Designing a minibinder against Thermoplasma elongation factor 1-beta

A phenylalanine sits between two glycines in a loop of elongation factor 1-beta, a translation factor taken here from Thermoplasma. The site around it spans strands, loops and an acidic stretch of helix, and our starting point is a helical minibinder of 75 residues.

Target sequence: MADVLVSFKLLPSDSDVDTSVMESEVKEKLNGVCKINNIEEKDIGFGLKYIHLEVIVEDKEGEVDRIEKVLSMVKGVGEINTENVSLI

Starting binder: SPAARSPAIRRALERQRRGPPPNRVLRAARRGSPFERAIAPALRESIPRFGNIHDEAVVEQIYRLLRKKFERALQ

Structure prediction before any mutation:
């Protein structure tokens, strides 16, 4: 079974959420859940940022949904957008 | 193709929107107060930088975040 690289874009839930703190919280929550390939802050203008997150998971039914659910539990994470899924 | 058999890729395709949705958030901002009309250009700039212009939940979240930033700039 091949692995997949899944890219997420995570918007903060409120304008006063510190995205660097949000990034740290995401790293902690995903520890032991999946491998993080990359995580970084991205600027979308006017003082707004989002988190770009790439994870590697097994390509099996429900894995992306599982990761999205875990991410939704992180304090400060608002909208979660799954950008790309690539076989690796 | 391996992609066609991938559960993760099938899920991603199933969640794609078909065609562009009506962008009601942008239209509502244009009809708003002078303050809200000032937000519309910022929204038009921030959405493409995020990259998913068809997801109304995303667009609405970006709008709410921008609105809060602009409100706090007035205080």
């Amino acid at each position: 079974m091949a692995d997949v690289l899944v890219s997420f874009k995570l918007l903060p839930s409120d304008s006063d959420v510190d995205t660097s703190v949000m990034e740290s919280e995401v790293k902690e929550k995903l520890n032991g859940v999946c491998k993080i390939n990359n995580i970084e802050e991205k600027d979308i203008g006017f003082g707004l940022k989002y988190i770009h997150l790439e994870v590697i998971v097994e390509d099996k039914e429900g894995e992306v949904d599982r990761i999205e659910k875990v991410l939704s539990m992180v304090k400060g994470v608002g909208e979660i957008n799954t950008e790309n899924v690539s076989l690796i | 193709s391996p992609a066609a058999r991938s559960p993760a890729i099938r899920r991603a395709l199933e969640r794609q929107r078909r065609g562009p949705p009506p962008n009601r958030v942008l239209r509502a901002a244009r009809r708003g107060s002078p303050f809200e009309r000032a937000i519309a250009p910022a929204l038009r700039e921030s959405i493409p930088r995020f990259g998913n212009i068809h997801d109304e939940a995303v667009v609405e979240q970006i709008y709410r975040l921008l609105r809060k930033k602009f409100e706090r700039a007035l205080q």

All structures and effects here come from computation, and none has been confirmed by experiment. Each variant mutates the incumbent, the best binder so far, and its mutations are kept only if it is predicted to do better.

Variant 1. I9L+P34R has a predicted effect that is unfavorable for binding. Ile9, in the binder's first helix, rests on the target's Val85 and Leu87, while leucine finds no steady partner. Neighboring contacts with target Val4, Asp59 and Lys60 also go. Position 34 has no steady contact either way, so the altered branching at 9 is the likelier cause, though it is not tested alone.

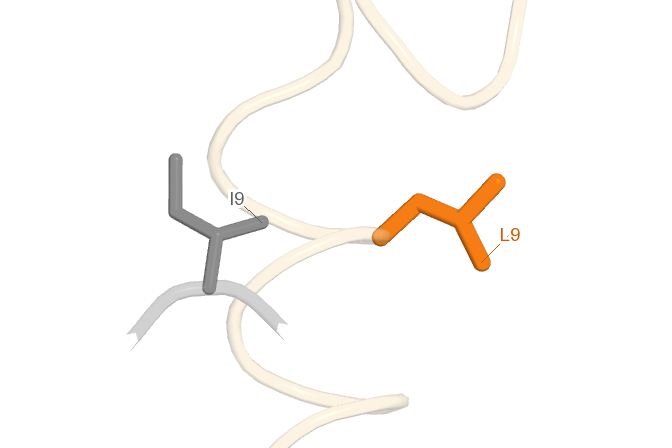
I9L, with no target residue near enough to draw, in the close-up colors of gray for the old side chain, orange for the new and blue for the target. The close-ups each come from a single predicted structure, whose polar contacts are dashed; the text counts only contacts that most of the models share.

Variant 2. With A42P+L65Q+R72W, the predicted interaction suffers, and no reliable pose emerges. Binder Leu65 normally nestles among target Pro12, Asp14, Ser15 and Leu48, and Arg72 pairs with target Asp16. Glutamine makes the first spot polar, tryptophan removes the charge from the second, and proline may strain the third helix. Any could be responsible.

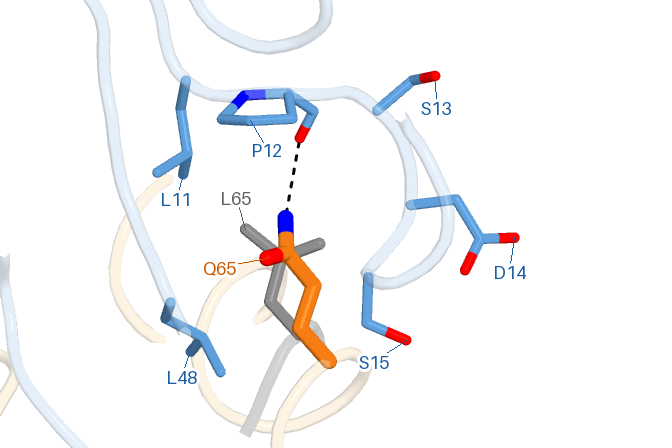
L65Q beside target Leu11, Pro12, Asp14, Ser15 and Leu48.

Variant 3. Provided E45F is present, the binder's grip is expected to hold about steady. Glu45 already lies against the target's Phe46, and the new ring adds Gly45. Elsewhere, binder Ile9 leaves target Leu87 and binder Arg11 loses its salt bridge to Glu68, which may offset the extra packing.

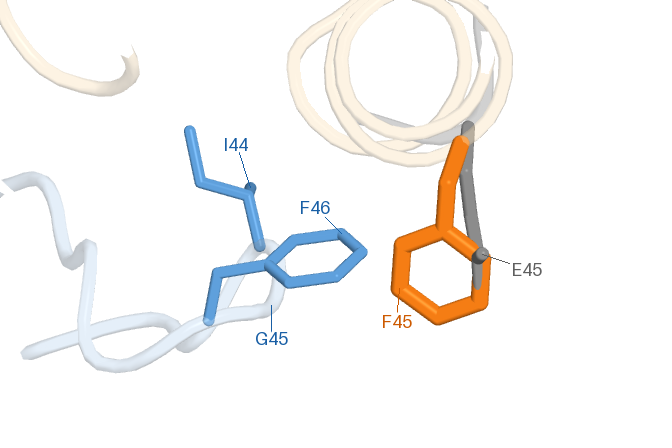
E45F with target Ile44, Gly45 and Phe46.

Variant 4. For F50W, the predicted change in binding is a decrease. Binder Phe50, in the third helix, fits among target Lys9, Leu11, Tyr50 and Asn81, and its backbone hydrogen-bonds to Lys9. Tryptophan may be too bulky here, although the pose is too uncertain to show a clash.

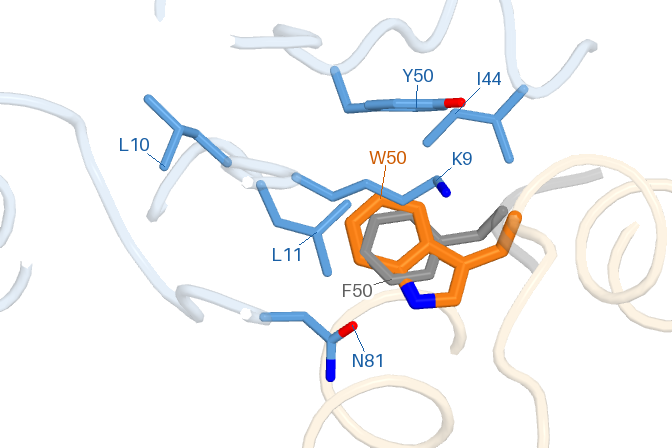
F50W among target Lys9, Leu11, Ile44, Tyr50 and Asn81.

Variant 5. A42D renders the binder far less potent at binding in the prediction, with no dependable pose. Ala42 sets its methyl group against the target's Phe46. Aspartate probably pays heavily for bringing a water-loving negative charge to that nonpolar ring.

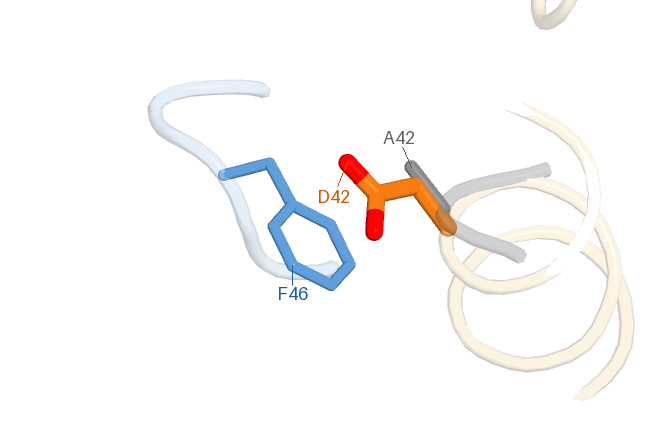
A42D next to target Phe46.

Variant 6. A8P+F50M+K68R comes out as neutral for predicted binding. Met50 keeps the backbone bond and most of phenylalanine's packing, trading target Asn81 for Ile44. Arg68 preserves lysine's salt bridge to target Asp14. Pro8 gives up alanine's contacts with target Val4 and Asp59, and its neighbors lose some too. Gains and losses could be masking one another.

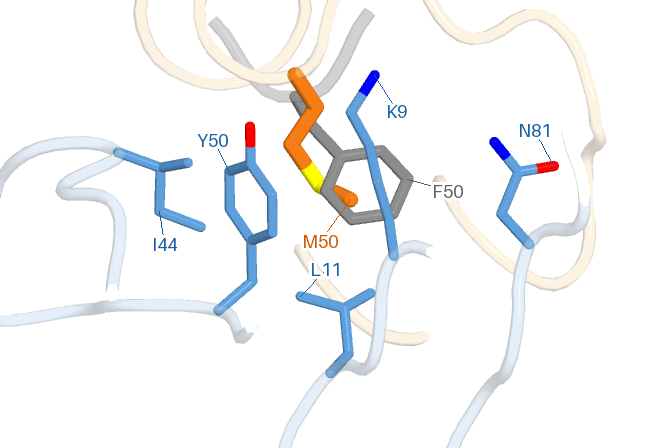
F50M among target Lys9, Leu11, Ile44, Tyr50 and Asn81.

Variant 7. Under S46A+A57S+Q61R, the modelled interaction deteriorates and the pose becomes uncertain. Binder Ser46 had hydrogen-bonded to the backbone of target Ile44, while Ala57 only grazed Glu79. Gln61, in the fourth helix, had bonded to the backbone of target Pro12 and Ser13, a geometry the longer arginine may not match. The three effects cannot be separated.

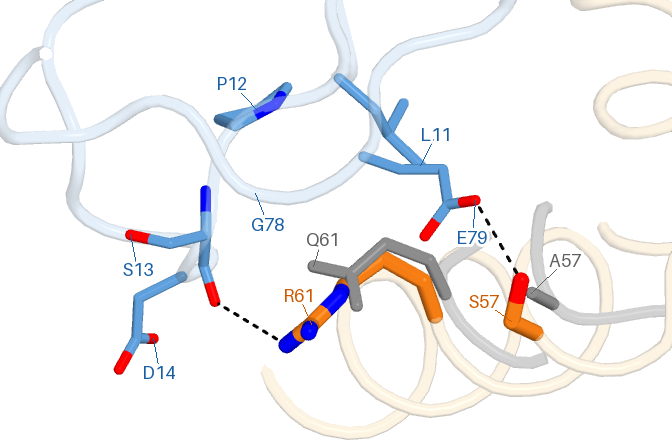
Q61R and A57S near target Leu11, Pro12, Ser13 and Glu79.

Variant 8. With I62V+K69D in place, the binder's hold is predicted to loosen greatly, leaving no trustworthy pose. Ile62 touches the target's Leu11, and Lys69 lies along its Ser15 and Leu48. Both replacements are shorter, and aspartate brings negative charge toward a loop that already carries target Asp14 and Asp16. Lost packing and repulsion are both plausible.

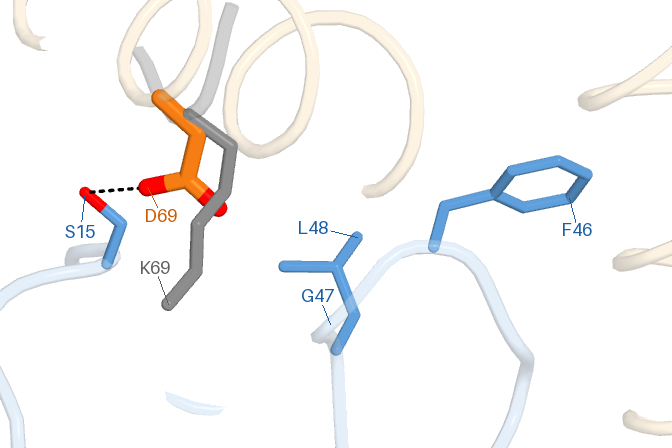
K69D beside target Ser15, Phe46, Gly47 and Leu48.

Variant 9. V58K brings a large decrease in predicted binding. Binder Val58 only brushes target Leu11, Glu79 and Asn81, yet with lysine the complex cannot be modelled with confidence. Even with a glutamate nearby, there may be too little room or water for a long, charged side chain.

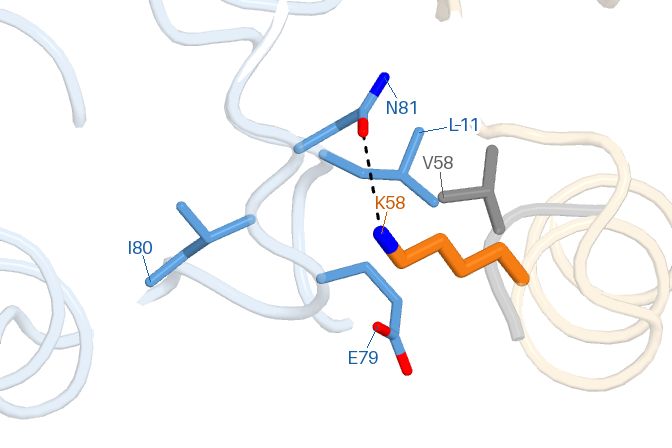
V58K facing target Leu11, Glu79, Ile80 and Asn81.

Variant 10. F50L leaves the binder less potent in the model, without a settled pose. Leucine is hydrophobic too, but may not span the patch of target Lys9, Leu11 and Tyr50 as a flat ring or flexible methionine can. Together with tryptophan, it suggests that shape matters here.

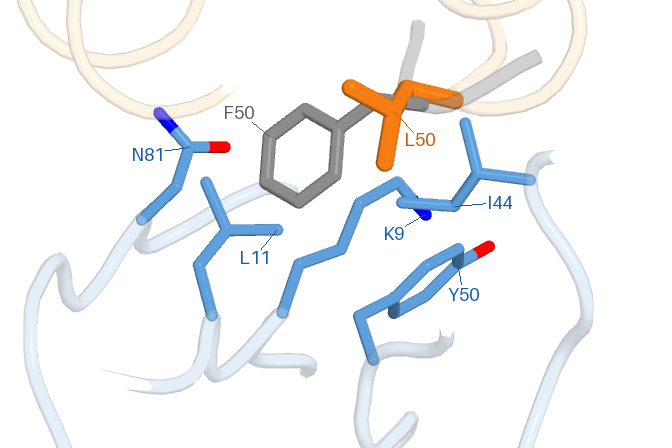
F50L among target Lys9, Leu11, Ile44, Tyr50 and Asn81.

Variant 11. R15F+I62V+L65F is predicted to be strongly unfavorable for binding, and yields no credible pose. Binder Arg15 sits at the fringe of target Asp65 and Glu68, where a positive charge seems more apt than a ring. Val62 offers target Leu11 less surface, and Phe65 may crowd the space by Pro12 and Leu48. Blame cannot be assigned to just one.

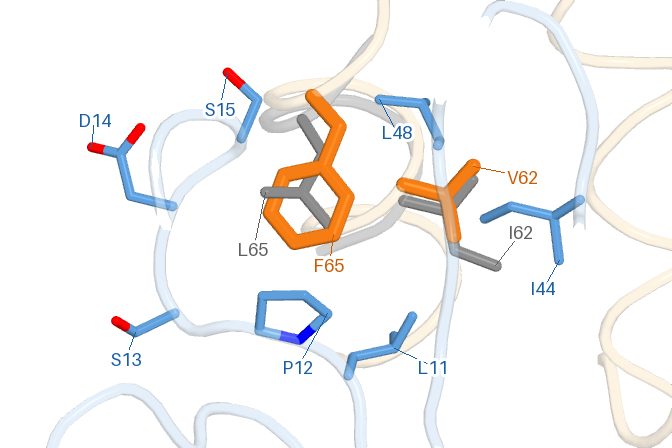
L65F and I62V near target Leu11, Pro12, Ser15, Ile44 and Leu48.

Variant 12. With Q61R+F70Y, the computed interaction suffers badly and the binder's placement is unclear. Binder Phe70 had leaned on target Phe46, and tyrosine adds a polar hydroxyl there. Arginine again replaces the glutamine that bonds to the target's backbone. Its presence in two setbacks is suggestive, but other mutations accompany it both times.

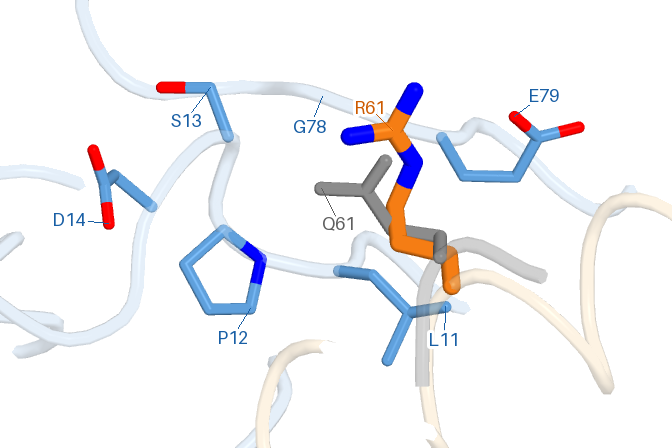
Q61R beside target Leu11, Pro12, Ser13, Asp14 and Glu79.

Variant 13. Given P7R+I9N+A42F, the binder's grip is expected to loosen. Pro7 had rested on target Asp59 and Lys60, whereas arginine merely skims Glu61. Polar Asn9 hardly reaches target Val85, and the bonds from binder Ser6 and Ala8 to Asp59 disappear. Despite its size, Phe42 makes less contact with target Phe46 than alanine does. Poorer packing at both ends of the site may explain the result.

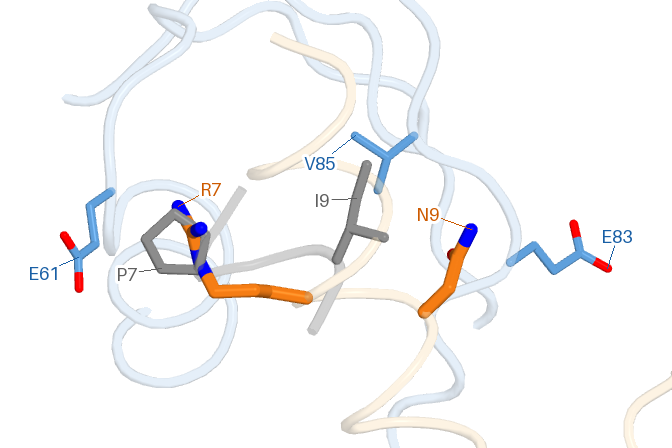
P7R and I9N with target Glu61, Glu83 and Val85.

Variant 14. For A3E+R11L+A42G, predicted binding decreases and the pose is in doubt. Leucine cannot replace the salt bridges from binder Arg11 to Asp65 and Glu68 on the target's helix. Glycine removes the methyl that meets target Phe46, and Glu3 puts charge near Leu87. Each is a possible cost.

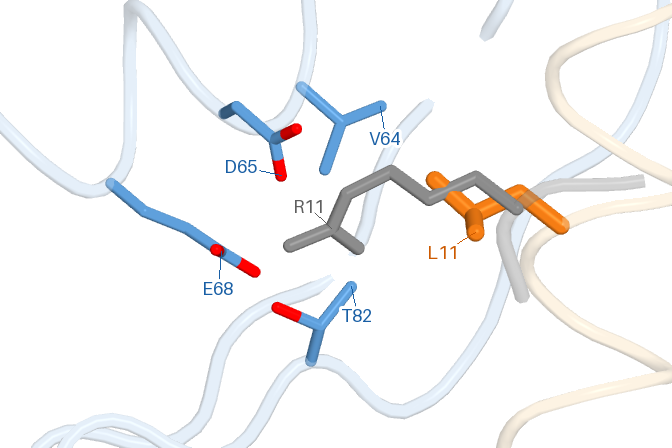
R11L facing target Val64, Asp65, Glu68 and Thr82.

Variant 15. K68M makes the binder more potent in the prediction and becomes the incumbent. Methionine gives up lysine's salt bridge and simply packs on target Asp14. Binder Leu65 now reaches target Leu11, and Asp55 and Val58 engage Asn81, though Gln61 loses its bond to Ser13. Exposed salt bridges often contribute little, and the fourth helix may sit better without this one.

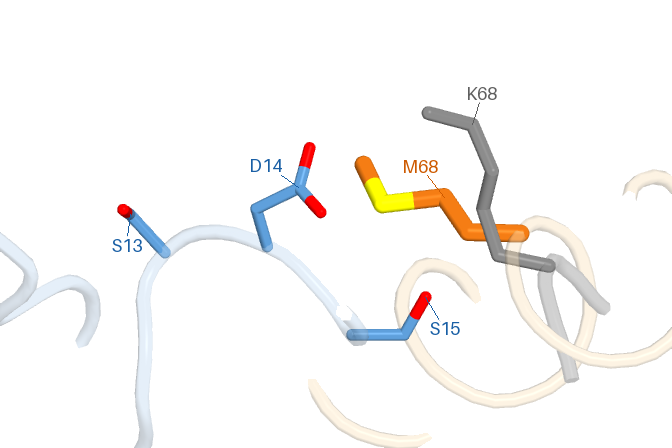
K68M beside target Ser13, Asp14 and Ser15.

Variant 16. A42L+R49Y has a sharply unfavorable predicted effect, with no convincing pose. Binder Arg49 had packed against target Ile44, and a stiff tyrosine may not follow the same path. Leucine adds bulk opposite target Phe46. Every variant replacing Ala42 has fared worse, though only aspartate is tested alone.

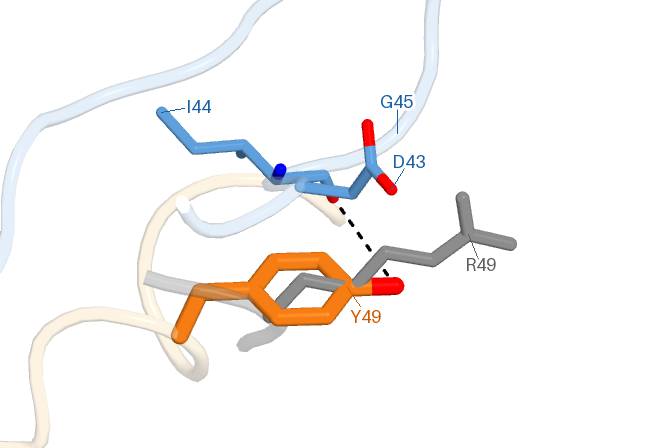
R49Y near target Asp43, Ile44 and Gly45.

Variant 17. With A12I+R44A, the predicted interaction benefits, and both mutations join the incumbent. Binder Ala12 had no steady partner, but isoleucine reaches target Val64, Thr82 and Val85. Position 44 makes no lasting contact before or after. Binder Phe50 gains target Ile44, while Phe70 leaves Phe46 and the hydrogen bonds from Asn52 and Asp55 to Asn81 lapse. Filling a nonpolar gap is the likely gain, though A12I is not isolated.

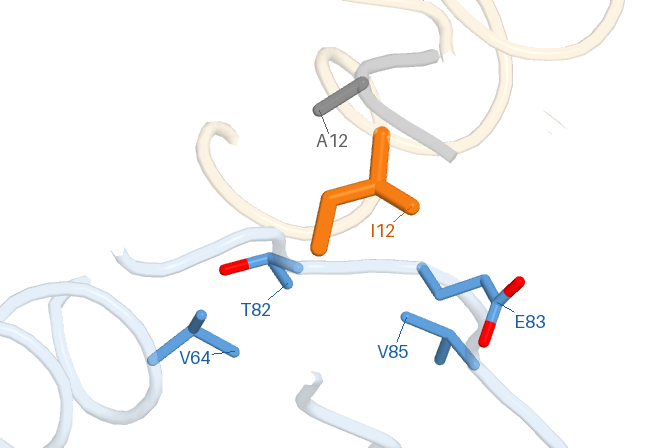
A12I with target Val64, Thr82, Glu83 and Val85.

Variant 18. With Q16R, the binder's predicted hold stays much the same. Glutamine and arginine both hydrogen-bond to the backbone of target Glu83, so the new charge may add little. The first helix regains contacts with target Asp59, Lys60 and Leu87, while binder Arg72 stops packing on Asp16.

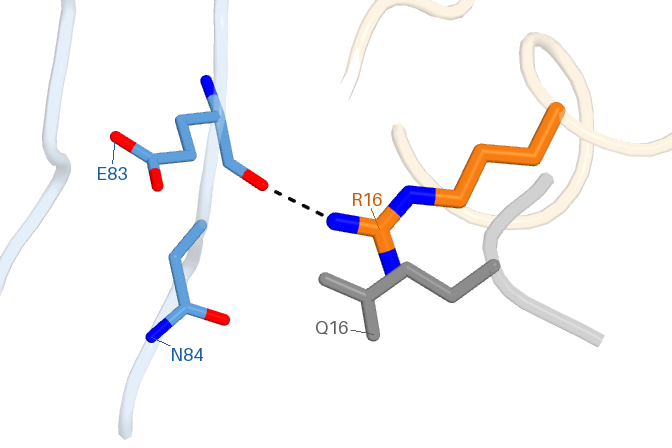
Q16R next to target Glu83 and Asn84.

Variant 19. For Q16R+S46A+E60L, predicted binding increases, and all three are kept. Arg16 retains the bond to target Glu83, Ala46 loses serine's bond to Ile44, and position 60 has no steady contact as glutamate or leucine. Binder Pro7 and Ala8 pick up target Val4, Asp59 and Lys60, but much of that also happens with Q16R alone, so contacts do not explain the gain. Alanine and leucine may stabilize their helices, and shedding a negative charge may suit this acidic target.

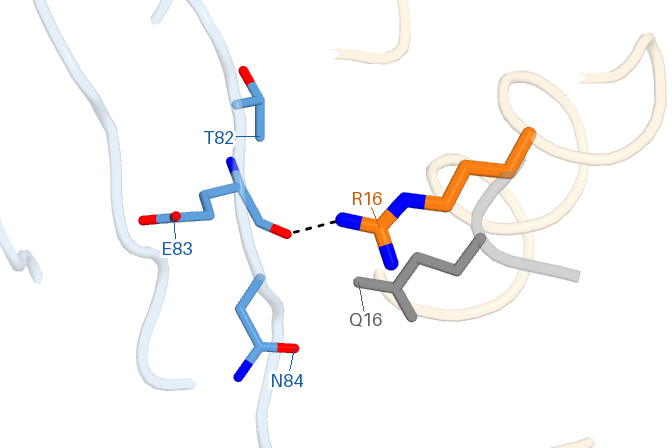
Q16R alongside target Thr82, Glu83 and Asn84.

The best design overall is variant 19, carrying A12I+Q16R+R44A+S46A+E60L+K68M. It is predicted to bind far better than the start, with a confidently modelled interface.

Final binder: SPAARSPAIRRILERRRRGPPPNRVLRAARRGSPFERAIAPALAEAIPRFGNIHDEAVVLQIYRLLRMKFERALQ

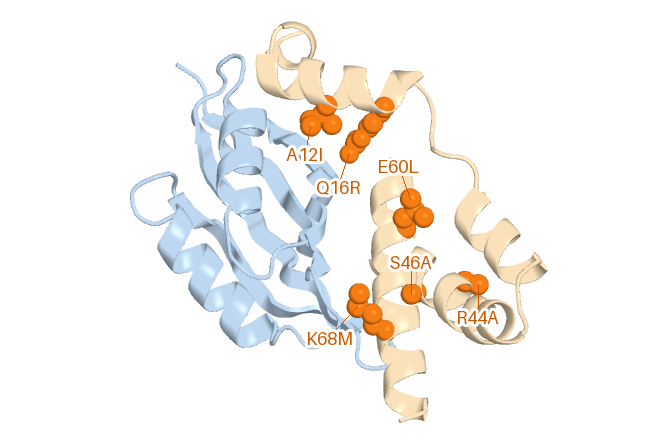
The final complex, with the target in pale blue, the binder in pale orange and side chains that differ from the start as orange spheres.

So what does this target want? The predictions favor well-fitted nonpolar side chains around its Leu11, Phe46 and Leu48. On the binder, that means phenylalanine at 50 (possibly methionine), alanine at 42, and Val58, Ile62, Leu65 and Leu66 along the fourth helix. Gln61 supplies a hydrogen bond to the target's backbone, and methionine is preferred to lysine at 68.

In the binder's first helix, the predictions favor isoleucines at 9 and 12 to cover the target's Val85 and its neighbors. Positive charge suits the margins, where binder Arg11 and Arg15 meet the target's acidic helix and Arg72 meets Asp14 and Asp16.

The clearest things to avoid, by these predictions, are aspartate at binder position 42, lysine at 58, and tryptophan or leucine at 50. Arginine at 61, valine at 62, glutamine or phenylalanine at 65 and aspartate at 69 also look risky, though each appears only alongside other mutations.